Engineer: The target is a DUF167 domain-containing protein from the Patescibacteria group: MEQTTYIHVRVSTKGRSESIEKKKDTYYITVKEKPERGAANKRVREILAQTLHGNPKEFRLVKGGTSPSKTYLFTNHSHHEN

The starting antibody Fv, with heavy (HC) and light (LC) chains each numbered sequentially, is: VH: DVQLQESGPSLVKPSQTLSLTCSVTGDSISSKLWSWIRKFPGNRLEYMGYVLSRGVKGYNPSLKSRISITRDTSKNQYYLDLNSVTTEDTATYYCANLSRDYWGQGTLVTVSA VL: DIVLTQSPATLSVTPGNSVSLSCRASQSEFIRYHWYQQKSHESPRLLIKATSQLASGIPSRFSGSGSGTDFTLSINSVETEDFGMYFCQQVELFLVTFGGGTKLEIK

Predicted complex (target, then binder):
């Protein structure tokens, strides 16, 4: 059984530069991508994976597909890499 | 093989800016997260911050007003600037990619009048 | 801010005996914990990643465990090459935090 955790994100699009900041229990992420849902979601997953030394596949969008307020399910695989 | 090498002055006067370069060979810096870490006398480690692609970077809050980490992908280098140093900034400075466990040798920087 | 408290600060051990080093986080909503070893005049070296995964090339006498905010590095049958500093590290988005370290020294 993998450990799982919900990650709450607020996304801003069309930024001049990218950023990520945590306030309380929410991560505020700015991406350069347009508000087209698929592009921004992909970039958010990449940023999350890089900052946690993981893989984008470990972060699955489970809520807020069309909303700036999103929830990702993170699955922590303690027994394997690659 | 991937190698990281810190370079810069070993002595900096108080109130000046400490500037270091990390040169990376054997891998491209363009898509990975690159960090600066320092070790104080007494063996305490402090994570200083990182730089990533597309403007993403992050700094230890205790340093946020004084620190800048930048990169130059054409030279495959990234940089540390720490402003307004004091003797408390005397430390061995490491560049690193923590996810791959790549570390430079470390460079001792002494802040002294 | 997240604080990692390591205990004890110094641990004296006779080679052949087993030890456990403690790391406690002040809070965490998302946990990846790593353990690093640093010997004199060397760069830090990853021992354990993701709480319990042995890093490449690390002897099986090292193991990691823990949950919540309490994490442990165990060394079964300490060898003379194991003496040095041990640091826990927490990785949470934007913040990488090291503990204050535990010095493992010969008794």
């Amino acid at each position: 059984m993998e450990q799982t955790t919900y990650i709450h994100v607020r996304v801003s699009t069309k930024g001049r530069s990218e950023s990520i900041e945590k306030k309380k229990d929410t991560y505020y992420i700015t991406v350069k991508e347009k508000p087209e849902r698929g592009a921004a979601n992909k970039r958010v997953r990449e940023i999350l994976a890089q900052t946690l030394h993981g893989n984008p596949k470990e972060f699955r969008l489970v809520k807020g597909g069309t909303s700036p307020s999103k929830t990702y399910l993170f699955t922590n695989h303690s027994h394997h890499e690659n | 093989d991937v190698q990281l090498q810190e370079s810069g002055p070993s002595l900096v006067k108080p109130s000046q800016t400490l500037s270091l370069t990390c040169s990376v060979t054997g891998d491209s810096i363009s898509s990975k997260l690159w960090s600066w870490i320092r070790k104080f006398p007494g063996n305490r480690l402090e994570y200083m911050g990182y730089v990533l692609s597309r403007g993403v970077k992050g700094y230890n809050p205790s340093l946020k007003s004084r620190i800048s980490i930048t990169r130059d992908t054409s030279k495959n280098q990234y940089y540390l600037d720490l402003n307004s140093v004091t003797t408390e900034d005397t430390a061995t400075y490491y560049c690193a990619n923590l996810s791959r466990d790549y570390w430079g040798q470390g460079t001792l920087v002494t802040v002294s009048a | 801010d997240i604080v990692l408290t390591q205990s004890p600060a110094t641990l004296s051990v006779t080679p052949g005996n087993s030890v456990s080093l403690s790391c406690r986080a002040s809070q965490s909503e998302f946990i990846r914990y790593h353990w690093y070893q640093q010997k004199s005049h060397e760069s830090p070296r990853l021992l354990i990643k993701a709480t319990s995964q042995l890093a490449s090339g690390i002897p099986s006498r090292f193991s990691g465990s823990g949950s919540g905010t309490d994490f442990t590095l165990s060394i079964n049958s300490v060898e003379t090459e194991d003496f040095g500093m041990y640091f826990c590290q927490q990785v949470e988005l934007f913040l990488v935090t090291f503990g204050g370290g535990t010095k493992l020294e010969i008794k």

How does it sit?

Analyst: Every structure and binding change here is computed, not measured. The HC lies against a target helix carrying Arg43, Ile47, Gln50 and Thr51, and reaches loop residues Glu18 and His53. The LC covers target strand residues Ile20, Tyr27 and Phe74, with salt bridges to Lys22 and Glu58.

Engineer: The first round combines LC Phe30Tyr, Val91Ile, Glu92Gln and Leu93Asp. Phe30 touches target Thr5 and Phe74; Val91, Leu52 and His53; Glu92, Lys22 and Tyr27; and Leu93, a hydrophobic patch around Ile20. How does the variant compare?

Analyst: It is predicted to bind better and becomes the incumbent. Tyr30 moves to target Gln3, Ile91 keeps its predecessor's partners, and Gln92 and Asp93 make no lasting contact. HC Leu33 and Leu52 gain contacts on the helix, but no single mutation can be credited.

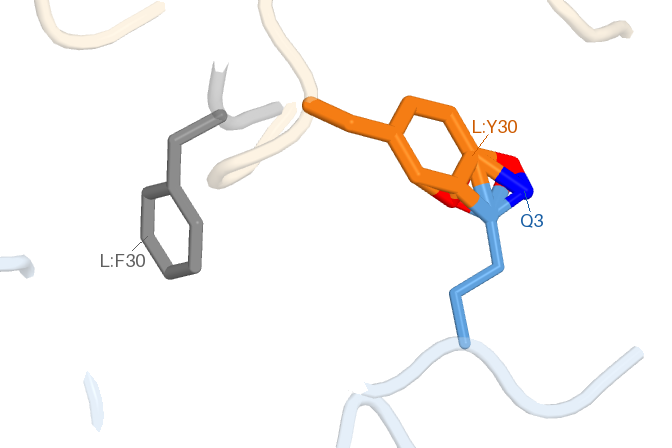
LC Phe30Tyr by target Gln3, the old binder overlaid on the new pose, with the old side chain gray, the new orange and target residues blue. In every panel, a dashed line is a polar contact in that particular model; only those that persist from model to model count as bonds in the text.

Engineer: HC Leu98 rests against target His53. Would Leu98Val mature affinity?

Analyst: No, predicted affinity erodes sharply, and the incumbent stays. No reliable pose emerges; the shorter, beta-branched valine may fail to reach the histidine.

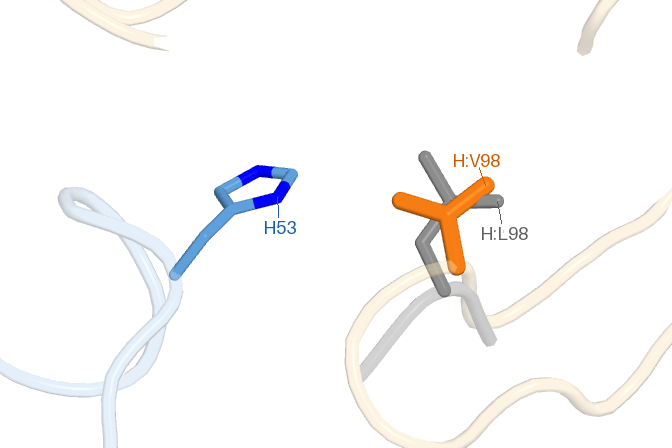
HC Leu98Val by target His53, overlaid on the earlier pose.

Engineer: LC Arg32 forms a salt bridge with target Glu58, lies against Phe74 and hydrogen-bonds to Asn76. What does Arg32Ser do to the interaction?

Analyst: It loosens it greatly in the prediction and is dropped. The pose is uncertain, but serine presumably lacks the reach and charge for those partners.

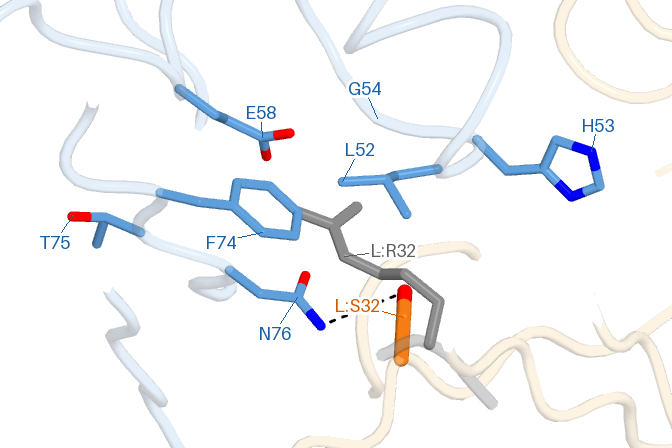
LC Arg32Ser near target Glu58, Phe74 and Asn76.

Engineer: Take HC Ser31Leu, Leu52His and Leu98Ile with LC Ser52Arg. The old residues contact target Gln50, Ile47, His53 and Ser78, respectively. Is association less stable?

Analyst: Yes, predicted stability falls steeply, so the set is discarded. No trustworthy pose results, and the blame cannot be divided.

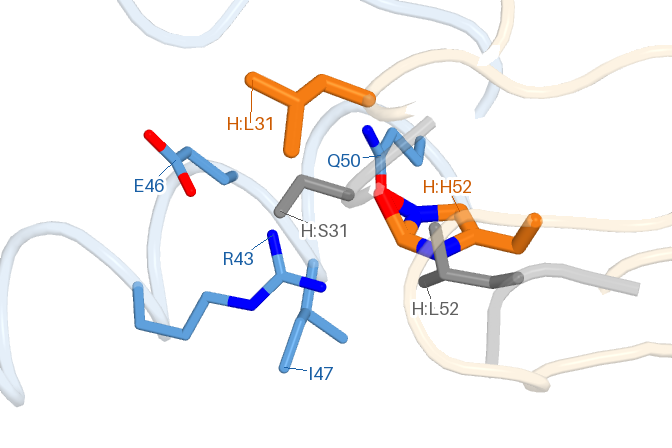
HC Leu52His and Ser31Leu near target Arg43, Ile47 and Gln50.

Engineer: HC Leu33 nestles against target Gln50 and Thr51, its backbone hydrogen-bonding to Gln50. How does Leu33Asn compare with the incumbent?

Analyst: It is predicted to bind worse and is not kept. Asparagine only grazes those residues and His53, suggesting that a short polar group cannot replace leucine's packing.

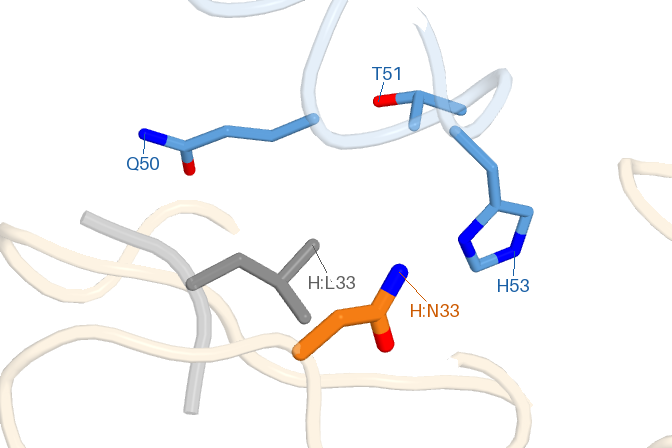
HC Leu33Asn near target Gln50, Thr51 and His53.

Engineer: LC Phe94, in CDR3, now contacts target Ile20, Lys22, Tyr27, Thr51 and Leu52. Is Phe94Ala affinity-maturing?

Analyst: Yes, predicted affinity improves, making this the incumbent. Alanine merely brushes the patch, while HC Ser53 regains a hydrogen bond to target Arg43 and HC Arg54 a salt bridge to Glu18. Removing the ring may let the Fv settle differently.

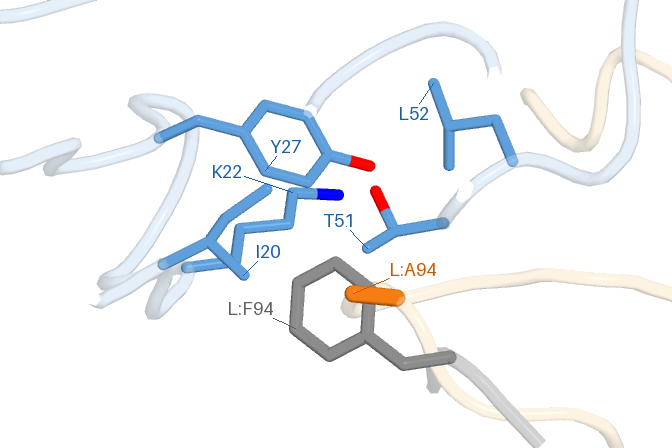
LC Phe94Ala near target Ile20, Tyr27 and Leu52.

Engineer: LC Asp93 now makes a salt bridge with target Lys22. What does Asp93Asn do?

Analyst: Nothing notable; the modelled interaction holds, and Asp93 stays. The similarly shaped asparagine still leans on Lys22, so the charge appears dispensable.

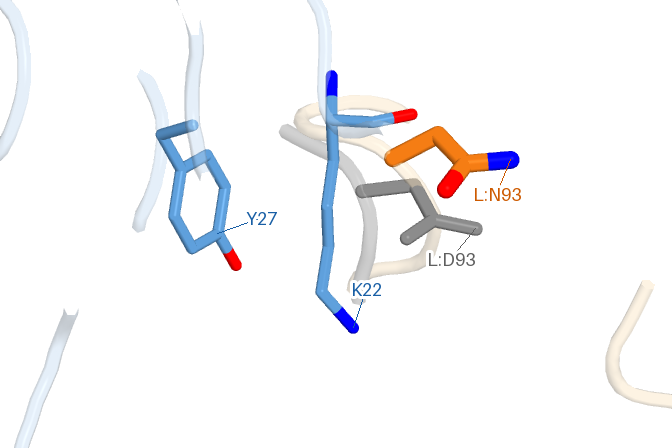
LC Asp93Asn near target Lys22 and Tyr27.

Engineer: HC Ser99, in CDR3, touches target His53. Does Ser99Thr destabilize the association?

Analyst: No, computed stability is about the same, and the incumbent stands. Threonine only skims His53, so its extra methyl apparently finds nothing useful.

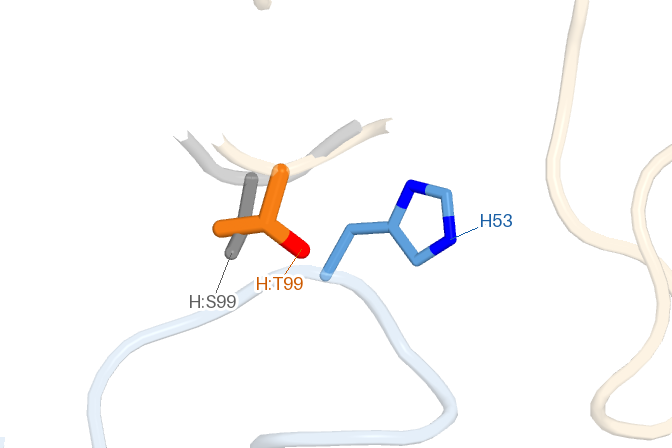
HC Ser99Thr beside target His53.

Engineer: Back to HC Leu33, against target Gln50 and Thr51. How does Leu33Lys compare?

Analyst: It is expected to bind comparably, and leucine stays. Lysine hydrogen-bonds to target His53 and the Thr51 backbone, and its long chain packs against His53. That may offset the lost leucine contacts.

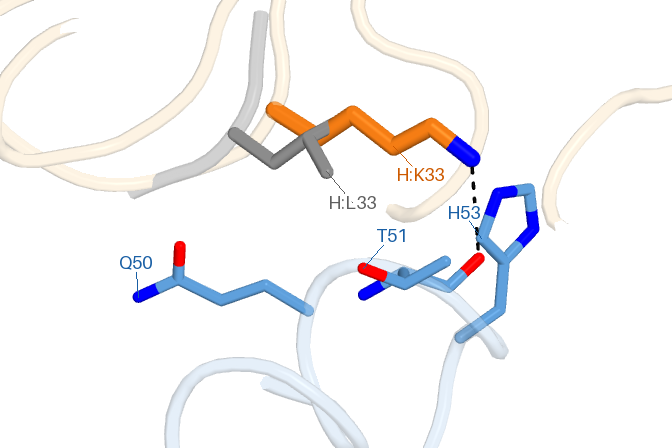
HC Leu33Lys near target Gln50, Thr51 and His53.

Engineer: LC Arg32 now engages target Glu58, Asn76 and the His53 backbone. Would Arg32Tyr mature affinity?

Analyst: No, predicted affinity drops heavily, with no dependable pose, and arginine stays. Since both small and bulky neutral replacements fare badly, its positive charge and hydrogen-bonding geometry probably matter.

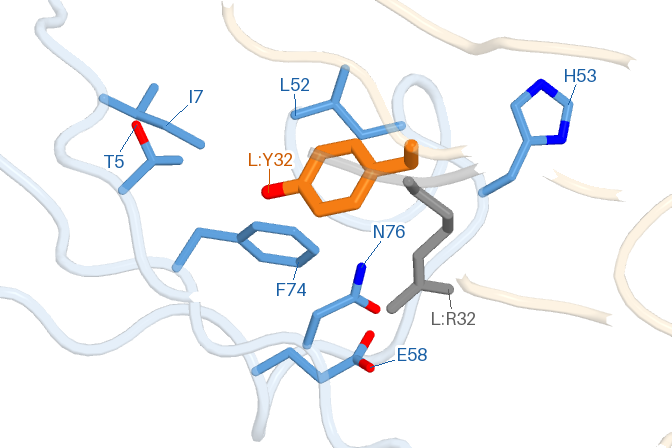
LC Arg32Tyr near target His53, Glu58 and Asn76, overlaid on the earlier pose.

Engineer: LC Lys49 is a framework residue without a persistent target contact. What does Lys49Thr do?

Analyst: It loosens the predicted interaction and is rejected. Threonine makes no stable contact either, yet HC Ser53 loses target Arg43 and HC Arg54 its salt bridge to Glu18. The effect looks indirect, and local contacts do not explain it.

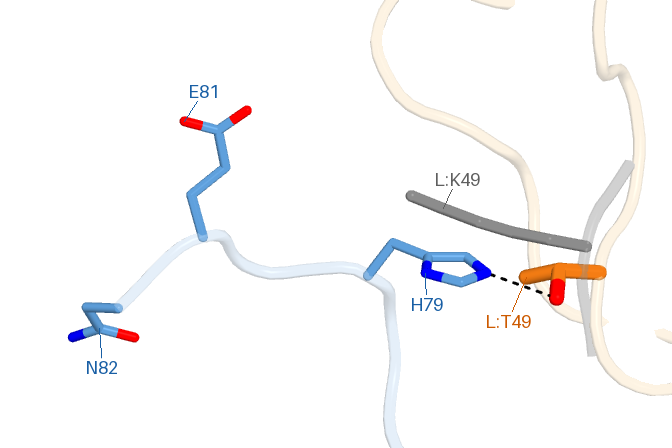
LC Lys49Thr near target His79, Glu81 and Asn82.

Engineer: HC Ser99 still touches target His53. Does Ser99Arg make association less stable?

Analyst: No, it becomes more stable in the model, giving a new incumbent. Arginine lies along target Gln50 and His53 and hydrogen-bonds to Gln50 and the Gly54 backbone. Its length probably reaches partners at the helix end that serine and threonine cannot. LC Tyr30 and Ile31 also gain contacts.

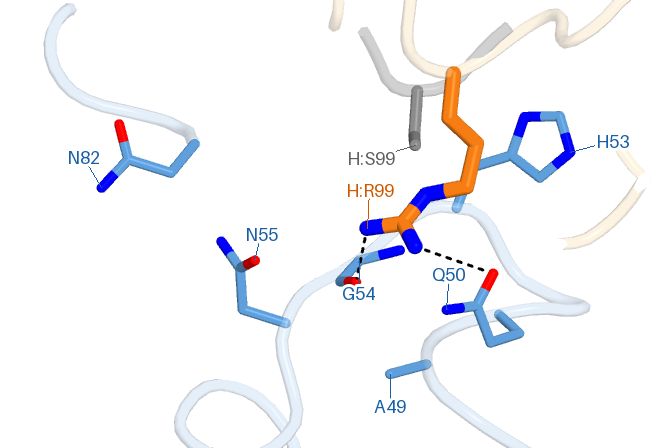
HC Ser99Arg near target Gln50, His53 and Gly54.

Engineer: HC Val56, in CDR2, sits against target Glu18. How does Val56Ala compare?

Analyst: It is predicted to bind far worse, so valine stays. Alanine still touches Glu18 and adds Ser19, but HC Arg99 loses its hydrogen bond to target Gln50 and LC Ile31 loses some packing. Valine's bulk may steady the pose, though local contacts hardly explain so large a drop.

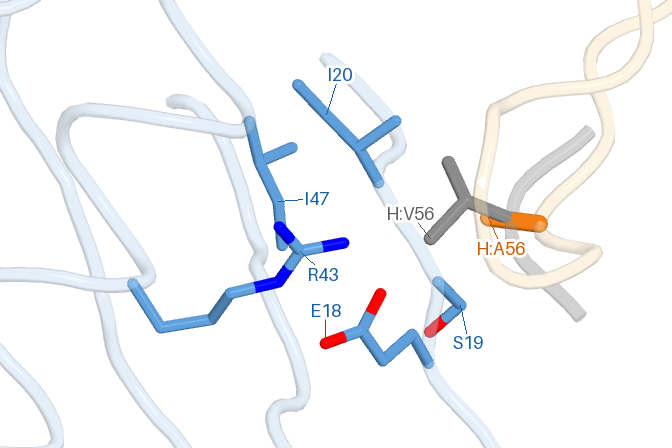
HC Val56Ala near target Glu18, Ser19 and Ile47.

Engineer: HC Leu33 still meets target Gln50 and Thr51. Would Leu33Gln count as maturation?

Analyst: No, computed affinity erodes severely, and it is set aside. Glutamine hydrogen-bonds to target His53 but gives up the helix packing, while HC Arg54 loses its backbone bond to Glu18. Lysine also packs against His53, so a hydrogen bond alone seems poor compensation.

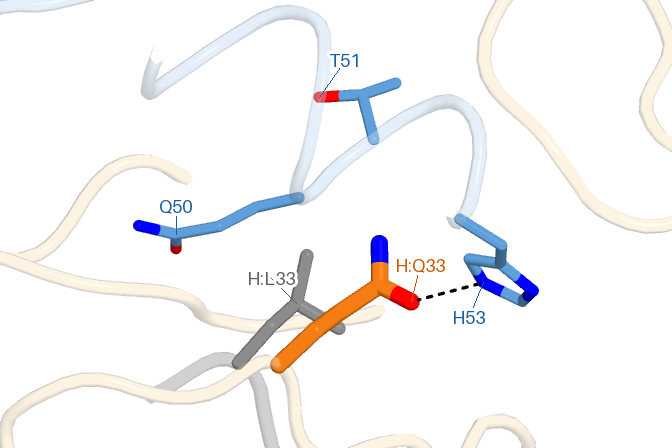
HC Leu33Gln near target Gln50, Thr51 and His53.

Engineer: LC Gln53 rests on His79 in the target's tail. What does Gln53Thr do?

Analyst: The predicted interaction holds, and the incumbent is unchanged. Threonine makes only glancing contact with target Ser78 and His79, suggesting this edge contributes little.

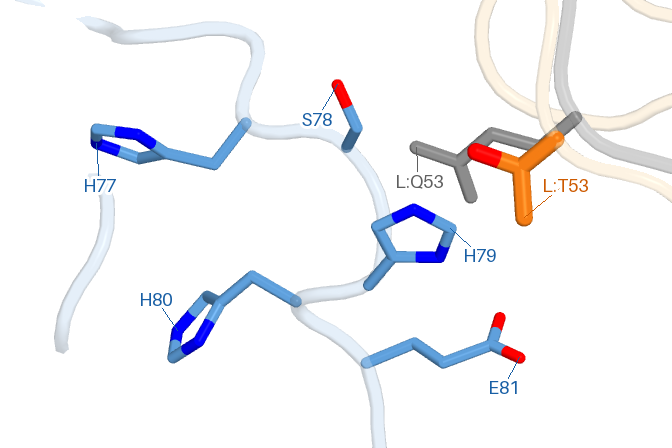
LC Gln53Thr near target Ser78 and His79.

Engineer: Consider HC Lys32Asn, Tyr50Leu and Gly55Arg with LC Ala50His. Tyr50 packs against target Thr51; the others graze Gln50, Glu18 and Asn76, respectively. Is association less stable?

Analyst: Yes, much less stable by prediction, and none is kept. There is no credible pose. Lost aromatic packing or crowding at formerly small residues could contribute, but neither is isolated.

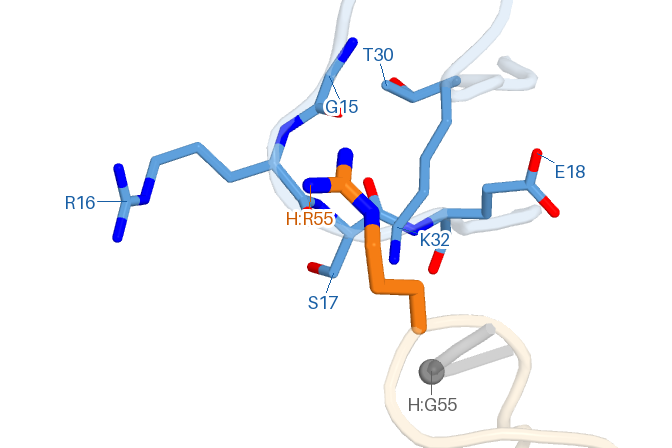
HC Gly55Arg near target Arg16, Glu18 and Lys32, overlaid on the earlier pose.

Engineer: Now HC Leu33His with LC Gln53Asn, Asp93Val and Ala94Gln. Leu33 contacts target Gln50 and Thr51; Gln53, His79; Asp93, Lys22; and Ala94 brushes the Ile20 patch. How does this compare?

Analyst: It is expected to bind far worse, and the incumbent remains. Val93 covers the patch, Gln94 reaches target Glu21 and Lys22, and Asn53 bonds to the Ser78 backbone. However, His33 scarcely meets the helix, and HC Arg54 and Arg99 lose hydrogen bonds. Those losses may outweigh the gains, with no single culprit established.

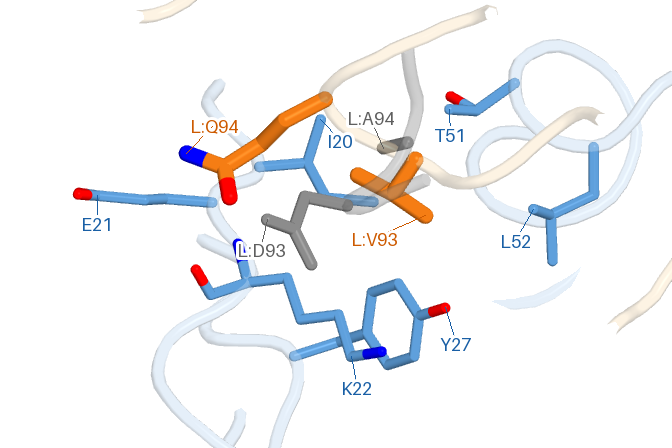
LC Asp93Val and Ala94Gln near target Ile20, Lys22 and Tyr27.

Engineer: HC Ser53 hydrogen-bonds to target Arg43. Is Ser53Val affinity-maturing?

Analyst: No, predicted affinity erodes, and serine stays. Valine makes only faint contact with target Glu18 and Arg43, and the missing hydroxyl is the likely cost in this charged setting.

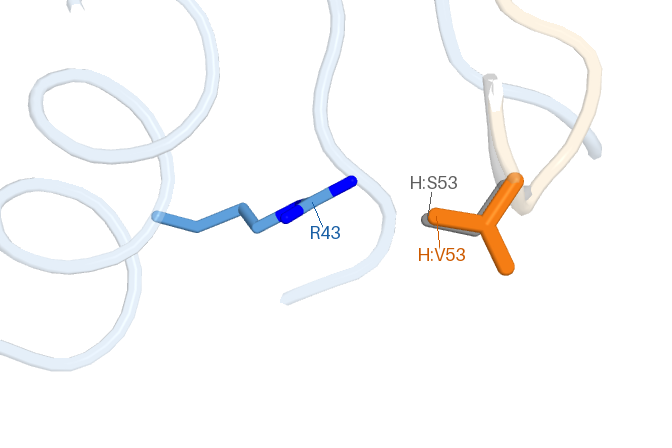
HC Ser53Val beside target Arg43.

Engineer: Which design comes out best?

Analyst: The one carrying LC Phe30Tyr, Val91Ile, Glu92Gln, Leu93Asp and Phe94Ala with HC Ser99Arg. It is predicted to bind far better than the start, with a confidently modelled interface: VH: DVQLQESGPSLVKPSQTLSLTCSVTGDSISSKLWSWIRKFPGNRLEYMGYVLSRGVKGYNPSLKSRISITRDTSKNQYYLDLNSVTTEDTATYYCANLRRDYWGQGTLVTVSA VL: DIVLTQSPATLSVTPGNSVSLSCRASQSEYIRYHWYQQKSHESPRLLIKATSQLASGIPSRFSGSGSGTDFTLSINSVETEDFGMYFCQQIQDALVTFGGGTKLEIK

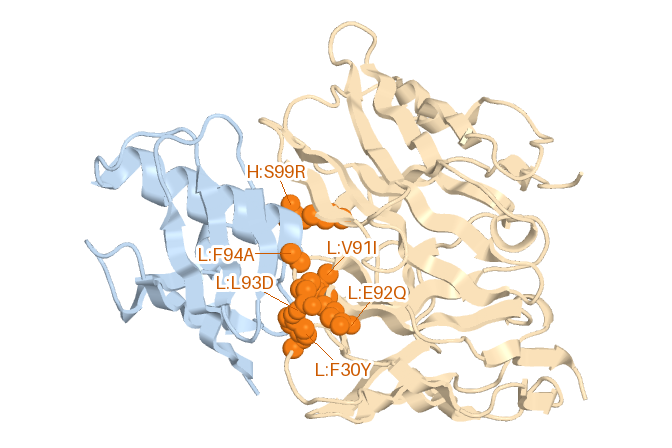
The whole final complex, target pale blue and binder pale orange, with side chains that differ from the start as orange spheres.

Engineer: What does this target want from a binder?

Analyst: The predictions favor long, positively charged side chains at two sites. LC Arg32 pairs with target Glu58 and Glu81 and hydrogen-bonds to Asn76, while HC Arg99 reaches Gln50, His53 and Gly54. Around the helix end they favor leucine packing, with HC Leu33 on target Gln50 and Thr51 and HC Leu98 on His53, although lysine is tolerated at HC 33.

In HC CDR2, they favor the Ser53 hydroxyl for target Arg43 and valine over alanine at position 56. HC Arg54 pairs with target Glu18 and Glu33, and LC Ile31 spreads across the strands around Thr5 and Phe74, but neither is tested by mutation. LC 94 does better with alanine than phenylalanine, while LC 53 and 93 accept conservative polar swaps.

The predictions argue against neutral replacements for LC Arg32, amides at HC 33, shortening HC Leu98 or Val56, and assuming that a framework residue such as LC Lys49 is free to change. Filling the target's hydrophobic patch is no guarantee of better predicted binding, since gains there can come with losses across the interface.